An arginine in a loop of the target, a Streptomyces peptidase inhibitor family I36 protein, marks this site, placing a positive charge beside a patch of aromatic side chains. The binder is a helical miniprotein of 71 residues. All structures and binding effects described here are computed, not measured.

Target sequence: MAGGTGTAGAAEAGPQTASDCPSGWFCVWAGQNYTGRMQKVAGTNEDLTQYAVFQSFKSWYNHGASCDFKWFSEKNHGGSSGIVPRGYKETGSVSRYMKSNTWVNCK

Starting binder: QLAAFRFTESQLSSREGARRVLRRFAEAAERGGSRHELRRRAERVEEVLVERYGDREAGQDLWAVHERVRR

Predicted starting complex, target first:
């Protein structure tokens, strides 16, 4: 439970745009088009299963300051992985999940 | 021939078939990057994999590929 080194912010009522994701954070939303419950993280997190929105989200935004976001499908940076480049946001109809993350390609 | 990329219900009648269709969409999207009709159809196949076959991992693997070509 207390193994992660990352930081997570409290979930907030869903806004209508990605702009509710503050600069410096990676955010996910339960609904499409940046709606529904939002959750955000910073830093490296070994276990995102503590955060329900990260286990089923349909939109996301890397508003990080300098790095790409690297997600993993298993805890402790295991399983499949992918990169969301800095500044990229996406919405879709498919429920996505991730169980850990780090940050890469920092400038 | 300008018809959108298509698939049949029989291709989606098994998990392996649906995964194969999804892979073909991903490959086509990589070649054509900006073709959001192809991406939209891929999402429908991903939905079938999740809803019909409980296969969330197939979409995660291809999500990694989609992120590489998004630029």

That arginine is target Arg96. At the start, binder helix 3 runs along target Glu90 to Arg96, while helix 4 sets binder Trp63 against target Phe57, Trp60, Trp71 and Arg96. Each design makes substitutions in the best binder so far, called the reference, and is compared with it.

## Design 1

Q: Binder Glu47 hydrogen-bonds to target Ser93. Binder Arg56, in helix 4, bonds to target Gln55, Ser95 and Arg96, largely through their backbone, and rests on Tyr97. What does E47Q+R56P do?

A: It ranks far worse, and no reliable complex is predicted. Proline cannot supply arginine's hydrogen bonds and may distort the helix, though the change at 47 could contribute.

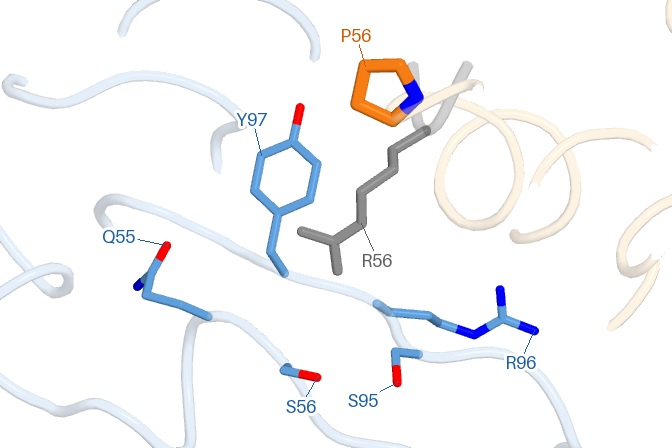
R56P near target Gln55, Ser95, Arg96 and Tyr97, with the old side chain gray, the new one orange and target residues blue. The close-ups each come from a single predicted structure, whose polar contacts are dashed; only those that persist from model to model count as bonds in the text.

## Design 2

Q: Binder Glu43 lies against target Val94, binder Glu67 against target Ile83, and the binder's terminal Arg71 grazes target Tyr88. How does E43W+E67Q+R71Q fare?

A: Predicted binding is improved, making this the reference. Binder Trp43 covers target Gly92, Val94 and Arg96, binder Gln67 hydrogen-bonds to target Trp71 and touches Gly82, and binder Gln71 has no lasting contact. A neutral amide may suit the aromatic patch better than a charge, but no substitution is tested alone.

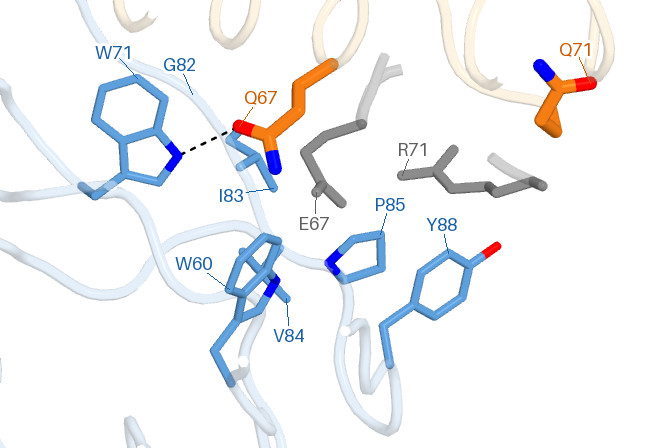
E67Q+R71Q with target Trp71, Gly82, Ile83 and Tyr88.

## Design 3

Q: In helix 4, binder Glu57 brushes target Tyr97, while binder Ala64 and Gln67 both meet target Trp71. What follows from E57R+A64G+Q67R?

A: The design scores far below the reference, with no dependable placement. Glycine probably loosens the helix, and arginine at 67 may not fit where glutamine bonds.

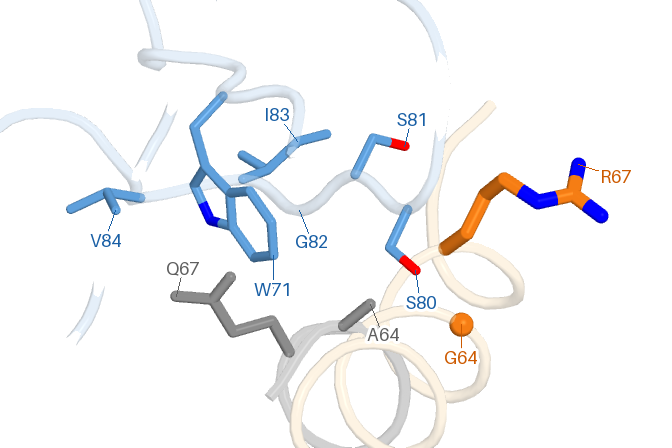
A64G+Q67R overlaid on the reference pose, near target Trp71, Gly82 and Ile83.

## Design 4

Q: In helix 3, binder Glu46 and Val50 lean on target Val94, and the glutamate forms a salt bridge with target Arg96. What is the effect of E46D+V50L?

A: The modelled interaction gets weaker. Binder Asp46 keeps the bridge but loses target Val94, and binder Leu50 only skims target Val94 and Ser95. Poorer packing seems the likely cost, since the charge pairing survives.

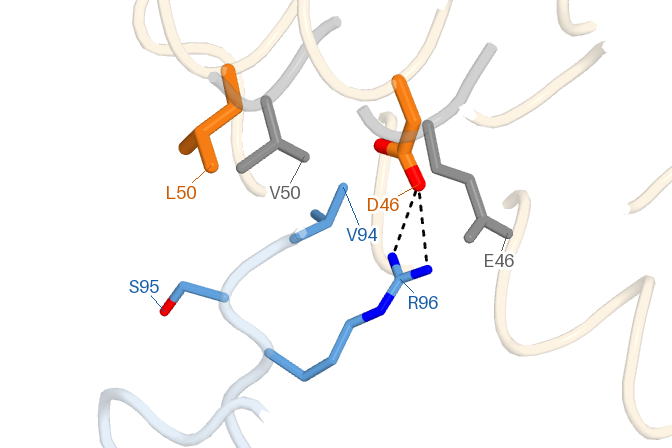
E46D+V50L beside target Val94, Ser95 and Arg96.

## Design 5

Q: Binder Asp61 hydrogen-bonds to target Ser80, and binder His66 just reaches target Arg96. Where does D61P+H66S rank?

A: It ranks far worse, and the binding pose becomes uncertain. Proline is the likelier cause, because it removes the serine's partner and interrupts the backbone hydrogen bonding of helix 4.

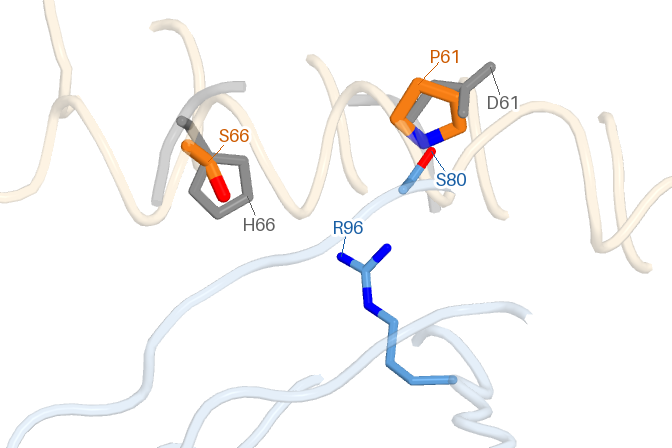
D61P+H66S with target Ser80 and Arg96.

## Design 6

Q: Binder Arg39, initially paired with target Glu90, has no stable partner in the reference, and binder His66 sits at the edge of target Arg96. What happens with R39K+H66E?

A: The design scores above the reference and replaces it. Binder Glu66 forms a salt bridge with target Arg96, while binder Lys39 lightly touches target Glu90. The new charge pair is a plausible reason, although the two effects cannot be separated.

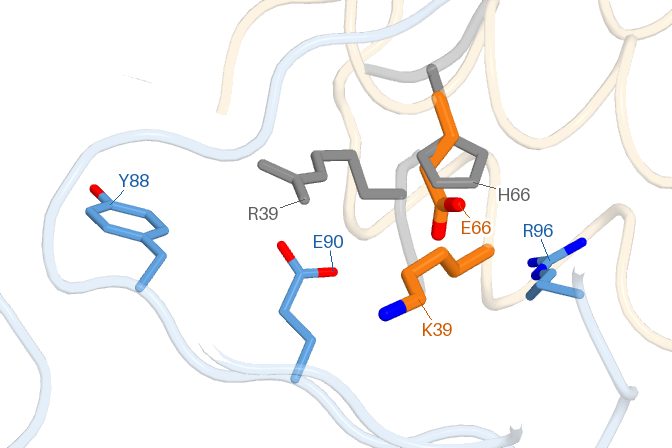
R39K+H66E near target Tyr88, Glu90 and Arg96.

## Design 7

Q: Binder Trp43 now lacks a consistent contact, and the backbone of binder Gly59 hydrogen-bonds to target Arg96. How does W43E+G59A compare?

A: It ranks better and is carried forward. The restored binder Glu43 bonds to the side chain and backbone of target Ser93 and lies against Val94. Binder Ala59 only grazes target Arg96, binder Trp63 gains target Met98, and binder Glu66 loses its salt bridge. The bonds to serine, or alanine's greater preference for helices, may outweigh the losses.

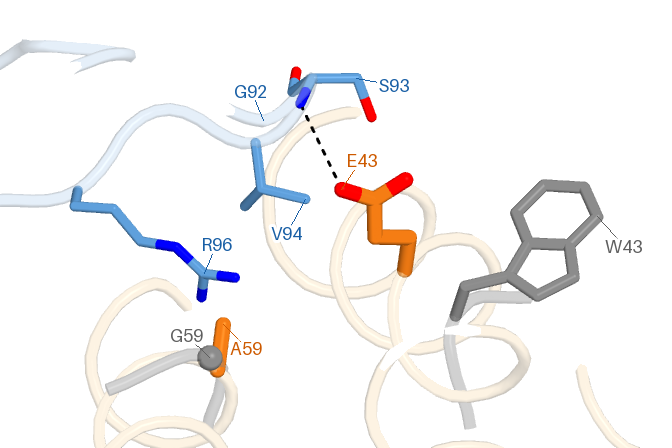
W43E+G59A with target Ser93, Val94 and Arg96.

## Design 8

Q: Binder Glu57 sits near the like charge of target Glu74, and binder Asp61 bonds to target Ser80. What does E57D+D61I bring?

A: Predicted binding is greatly reduced, leaving no trustworthy pose. Isoleucine's side chain cannot hydrogen-bond to serine, and aspartate keeps the negative charge at 57. Together with design 5, this suggests that binder Asp61 matters.

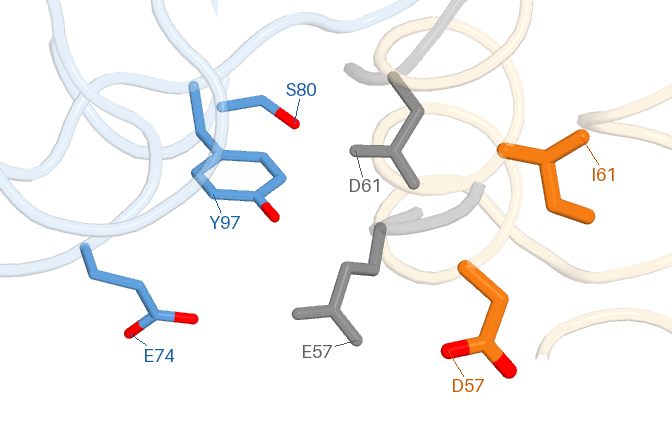
E57D+D61I overlaid on the reference pose, near target Glu74, Ser80 and Tyr97.

## Design 9

Q: Binder Lys39 brushes target Thr91, and binder Ala64 rests on target Trp71. How does K39Q+A64L rank?

A: It ranks worse. Binder Gln39 finds no regular partner, and binder Leu64 contacts target Trp71 and Ser81. Elsewhere, binder Glu43, Asp61 and Trp63 lose target Val94, Ser80 and Met98, respectively. The branched leucine may nudge the binder out of position.

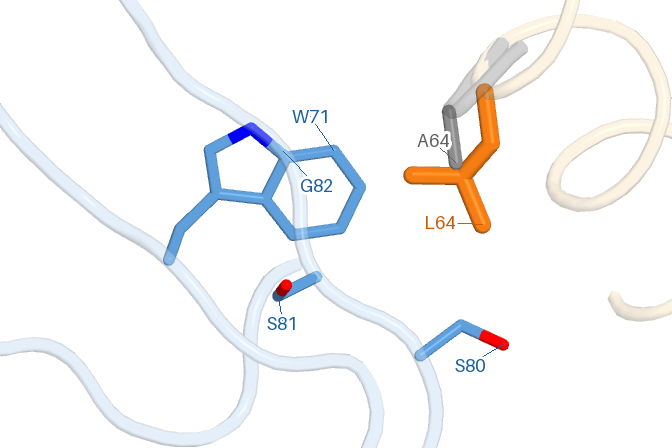
A64L against target Trp71, Ser80 and Ser81.

## Design 10

Q: Binder Glu46 engages target Val94 and Arg96, binder Ala59 skims that arginine, and binder Gln60 lies on target Tyr97 and bonds to its backbone. What comes of E46D+A59L+Q60V?

A: The modelled interaction gets much weaker, with no convincing arrangement. Valine cannot make glutamine's hydrogen bond, leucine may crowd the target loop, and aspartate has less reach. Any of these could contribute.

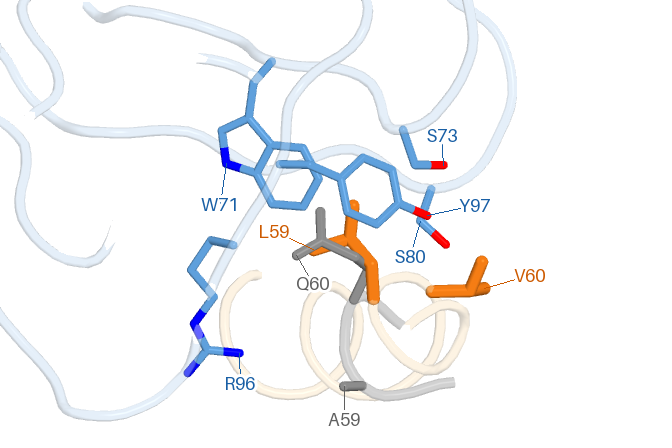
A59L+Q60V overlaid on the reference pose, near target Trp71, Arg96 and Tyr97.

## Design 11

Q: Binder Gln60 bonds to target Tyr97, binder Trp63 spans the aromatic patch, and binder Ala64 touches target Trp71. What does Q60F+W63F+A64Q do?

A: It scores far below the reference. Binder Phe60 touches target Trp71, Ser73 and Tyr97 without the backbone bond, and binder Phe63 no longer reaches target Phe57 or Met98. Binder Gln64 takes over target Ser80 from binder Asp61, and binder Gln67 loses its bonds to target Trp71 and Ile83. The new contacts apparently cannot make up for a smaller ring and lost hydrogen bonds.

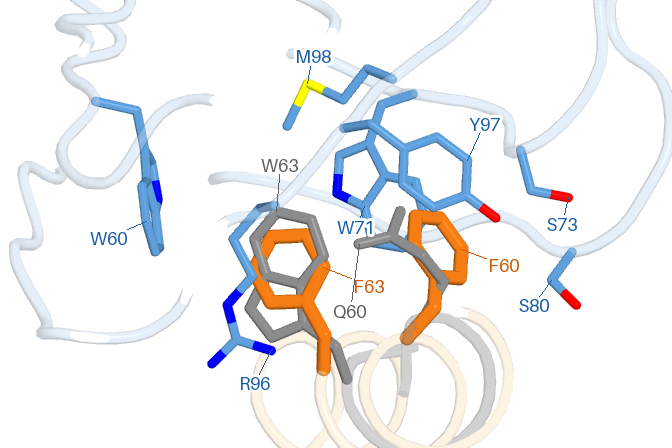
Q60F+W63F among target Trp60, Trp71, Ser73 and Tyr97.

## Design 12

Q: Binder Ser13 in helix 1 and His36 in helix 3 make no persistent target contact. What is the result of S13R+H36R?

A: Predicted binding is essentially unchanged, and the reference stays. Neither arginine engages the target, which probably explains the result, although binder Trp63 slips away from target Met98.

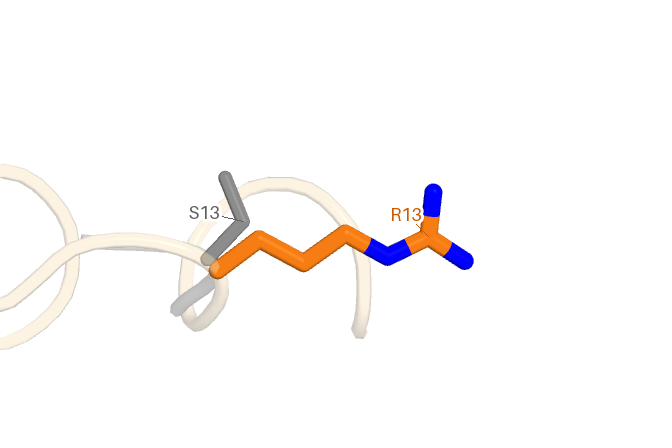
S13R, with no target residue near enough to draw.

## Design 13

Q: Binder Glu47 lightly touches target Ser93 and Val94, and binder Ala64 sits on target Trp71. How does E47D+A64E fare?

A: The modelled interaction gets stronger, and this becomes the reference. Binder Asp47 hydrogen-bonds to target Ser93, and binder Glu64 lies along target Ser80 and Ser81. Binder Lys39 and Ala59 gain hydrogen bonds to target Thr91 and Arg96, respectively, while some contacts with target Ile83, Val94 and Met98 lapse. Both acids plausibly suit their serine neighbours, but their shares are unknown.

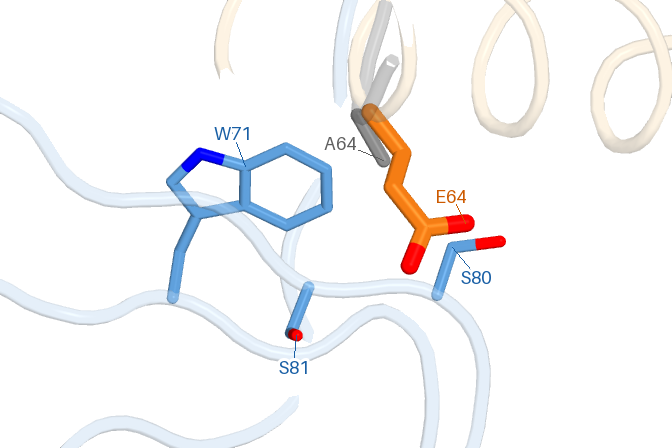
A64E beside target Trp71, Ser80 and Ser81.

## Design 14

Q: Binder Glu43 bonds to target Ser93, binder Glu46 meets target Val94 and Arg96, and binder Glu57 lies near target Glu74. Where does E43D+E46D+E57P rank?

A: It ranks far worse and cannot be placed reliably. The shorter acids may fit the target loop poorly, and proline may cost helix 4 more than removing a repulsion repays.

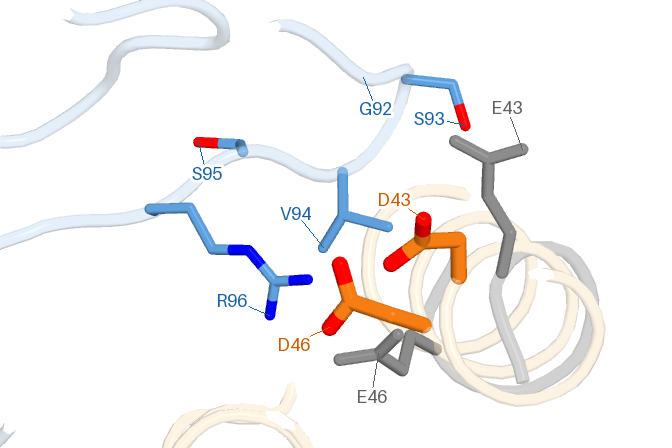
E43D+E46D overlaid on the reference pose, near target Ser93, Val94 and Arg96.

## Design 15

Q: Binder Glu46 pairs with target Arg96, and binder Trp63 nestles against target Phe57, Trp60, Trp71 and Arg96. What follows from E46Y+W63I?

A: Predicted binding is sharply reduced, and no clear pose emerges. Tyrosine lacks the charge for the salt bridge and isoleucine lacks the broad ring, so target Arg96 probably loses support from both helices.

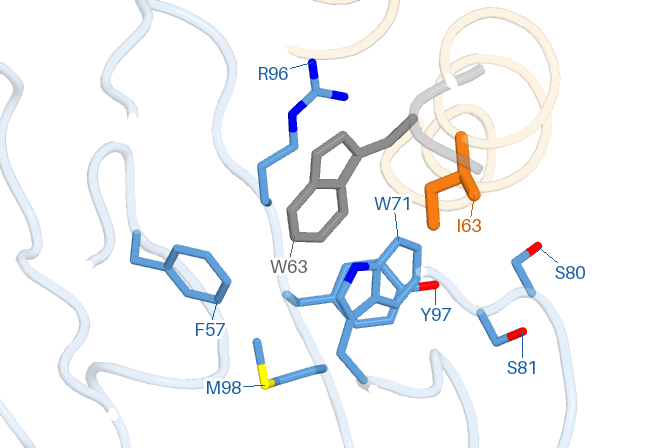
W63I overlaid on the reference pose, near target Phe57, Trp71 and Arg96.

## Design 16

Q: Binder Gln60 bonds to the backbone of target Tyr97, and binder Glu64 contacts target Ser80 and Ser81. What happens with Q60F+E64L?

A: The design scores far below the reference, with its placement in doubt. Neither new side chain can hydrogen-bond, which likely leaves polar target groups unsatisfied. Designs 9 and 11 fit this reading.

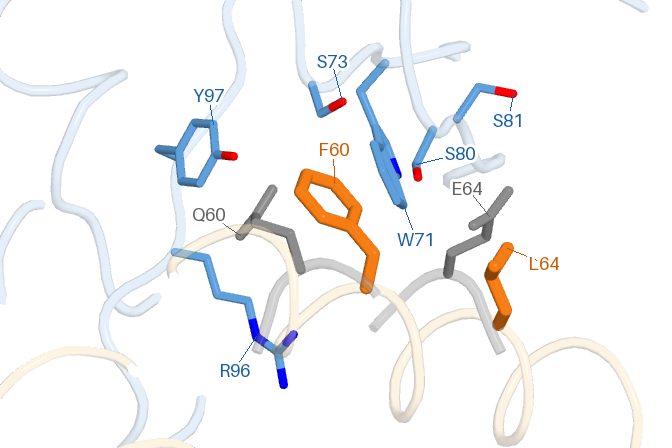
Q60F+E64L with target Trp71, Ser80, Ser81 and Tyr97.

## What the predictions favor

Design 13 is the best overall. It ranks far better than the start, has a confidently predicted interface, and carries R39K+E47D+G59A+A64E+H66E+E67Q+R71Q.

Final binder: QLAAFRFTESQLSSREGARRVLRRFAEAAERGGSRHELKRRAERVEDVLVERYGDREAAQDLWEVEQRVRQ

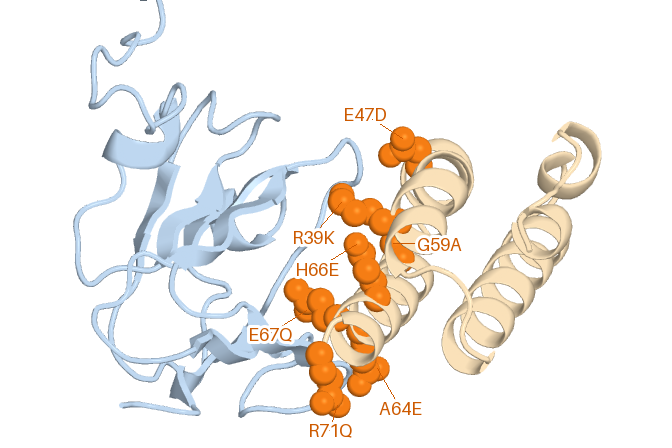
The final complex, with the target pale blue, the binder pale orange and side chains that differ from the start as orange spheres.

Because substitutions come in groups, preferences at single positions are inferences. On binder helix 4, the predictions favor a broad aromatic ring, Trp63, surrounded by polar side chains: Arg56 and Gln60 for the target's backbone, Asp61 and Glu64 for its serines, and Gln67 for target Trp71. Binder position 59 appears to suit a small residue, and binder Arg70 pairs with target Glu90, though it is never varied.

On binder helix 3, they favor Glu43 and Asp47 facing target Ser93, and a glutamate at 46 long enough to reach both target Val94 and Arg96. They disfavor proline in helix 4, a smaller side chain at 63, aspartate at 46, and bulky hydrophobic replacements at 60, 61 or 64.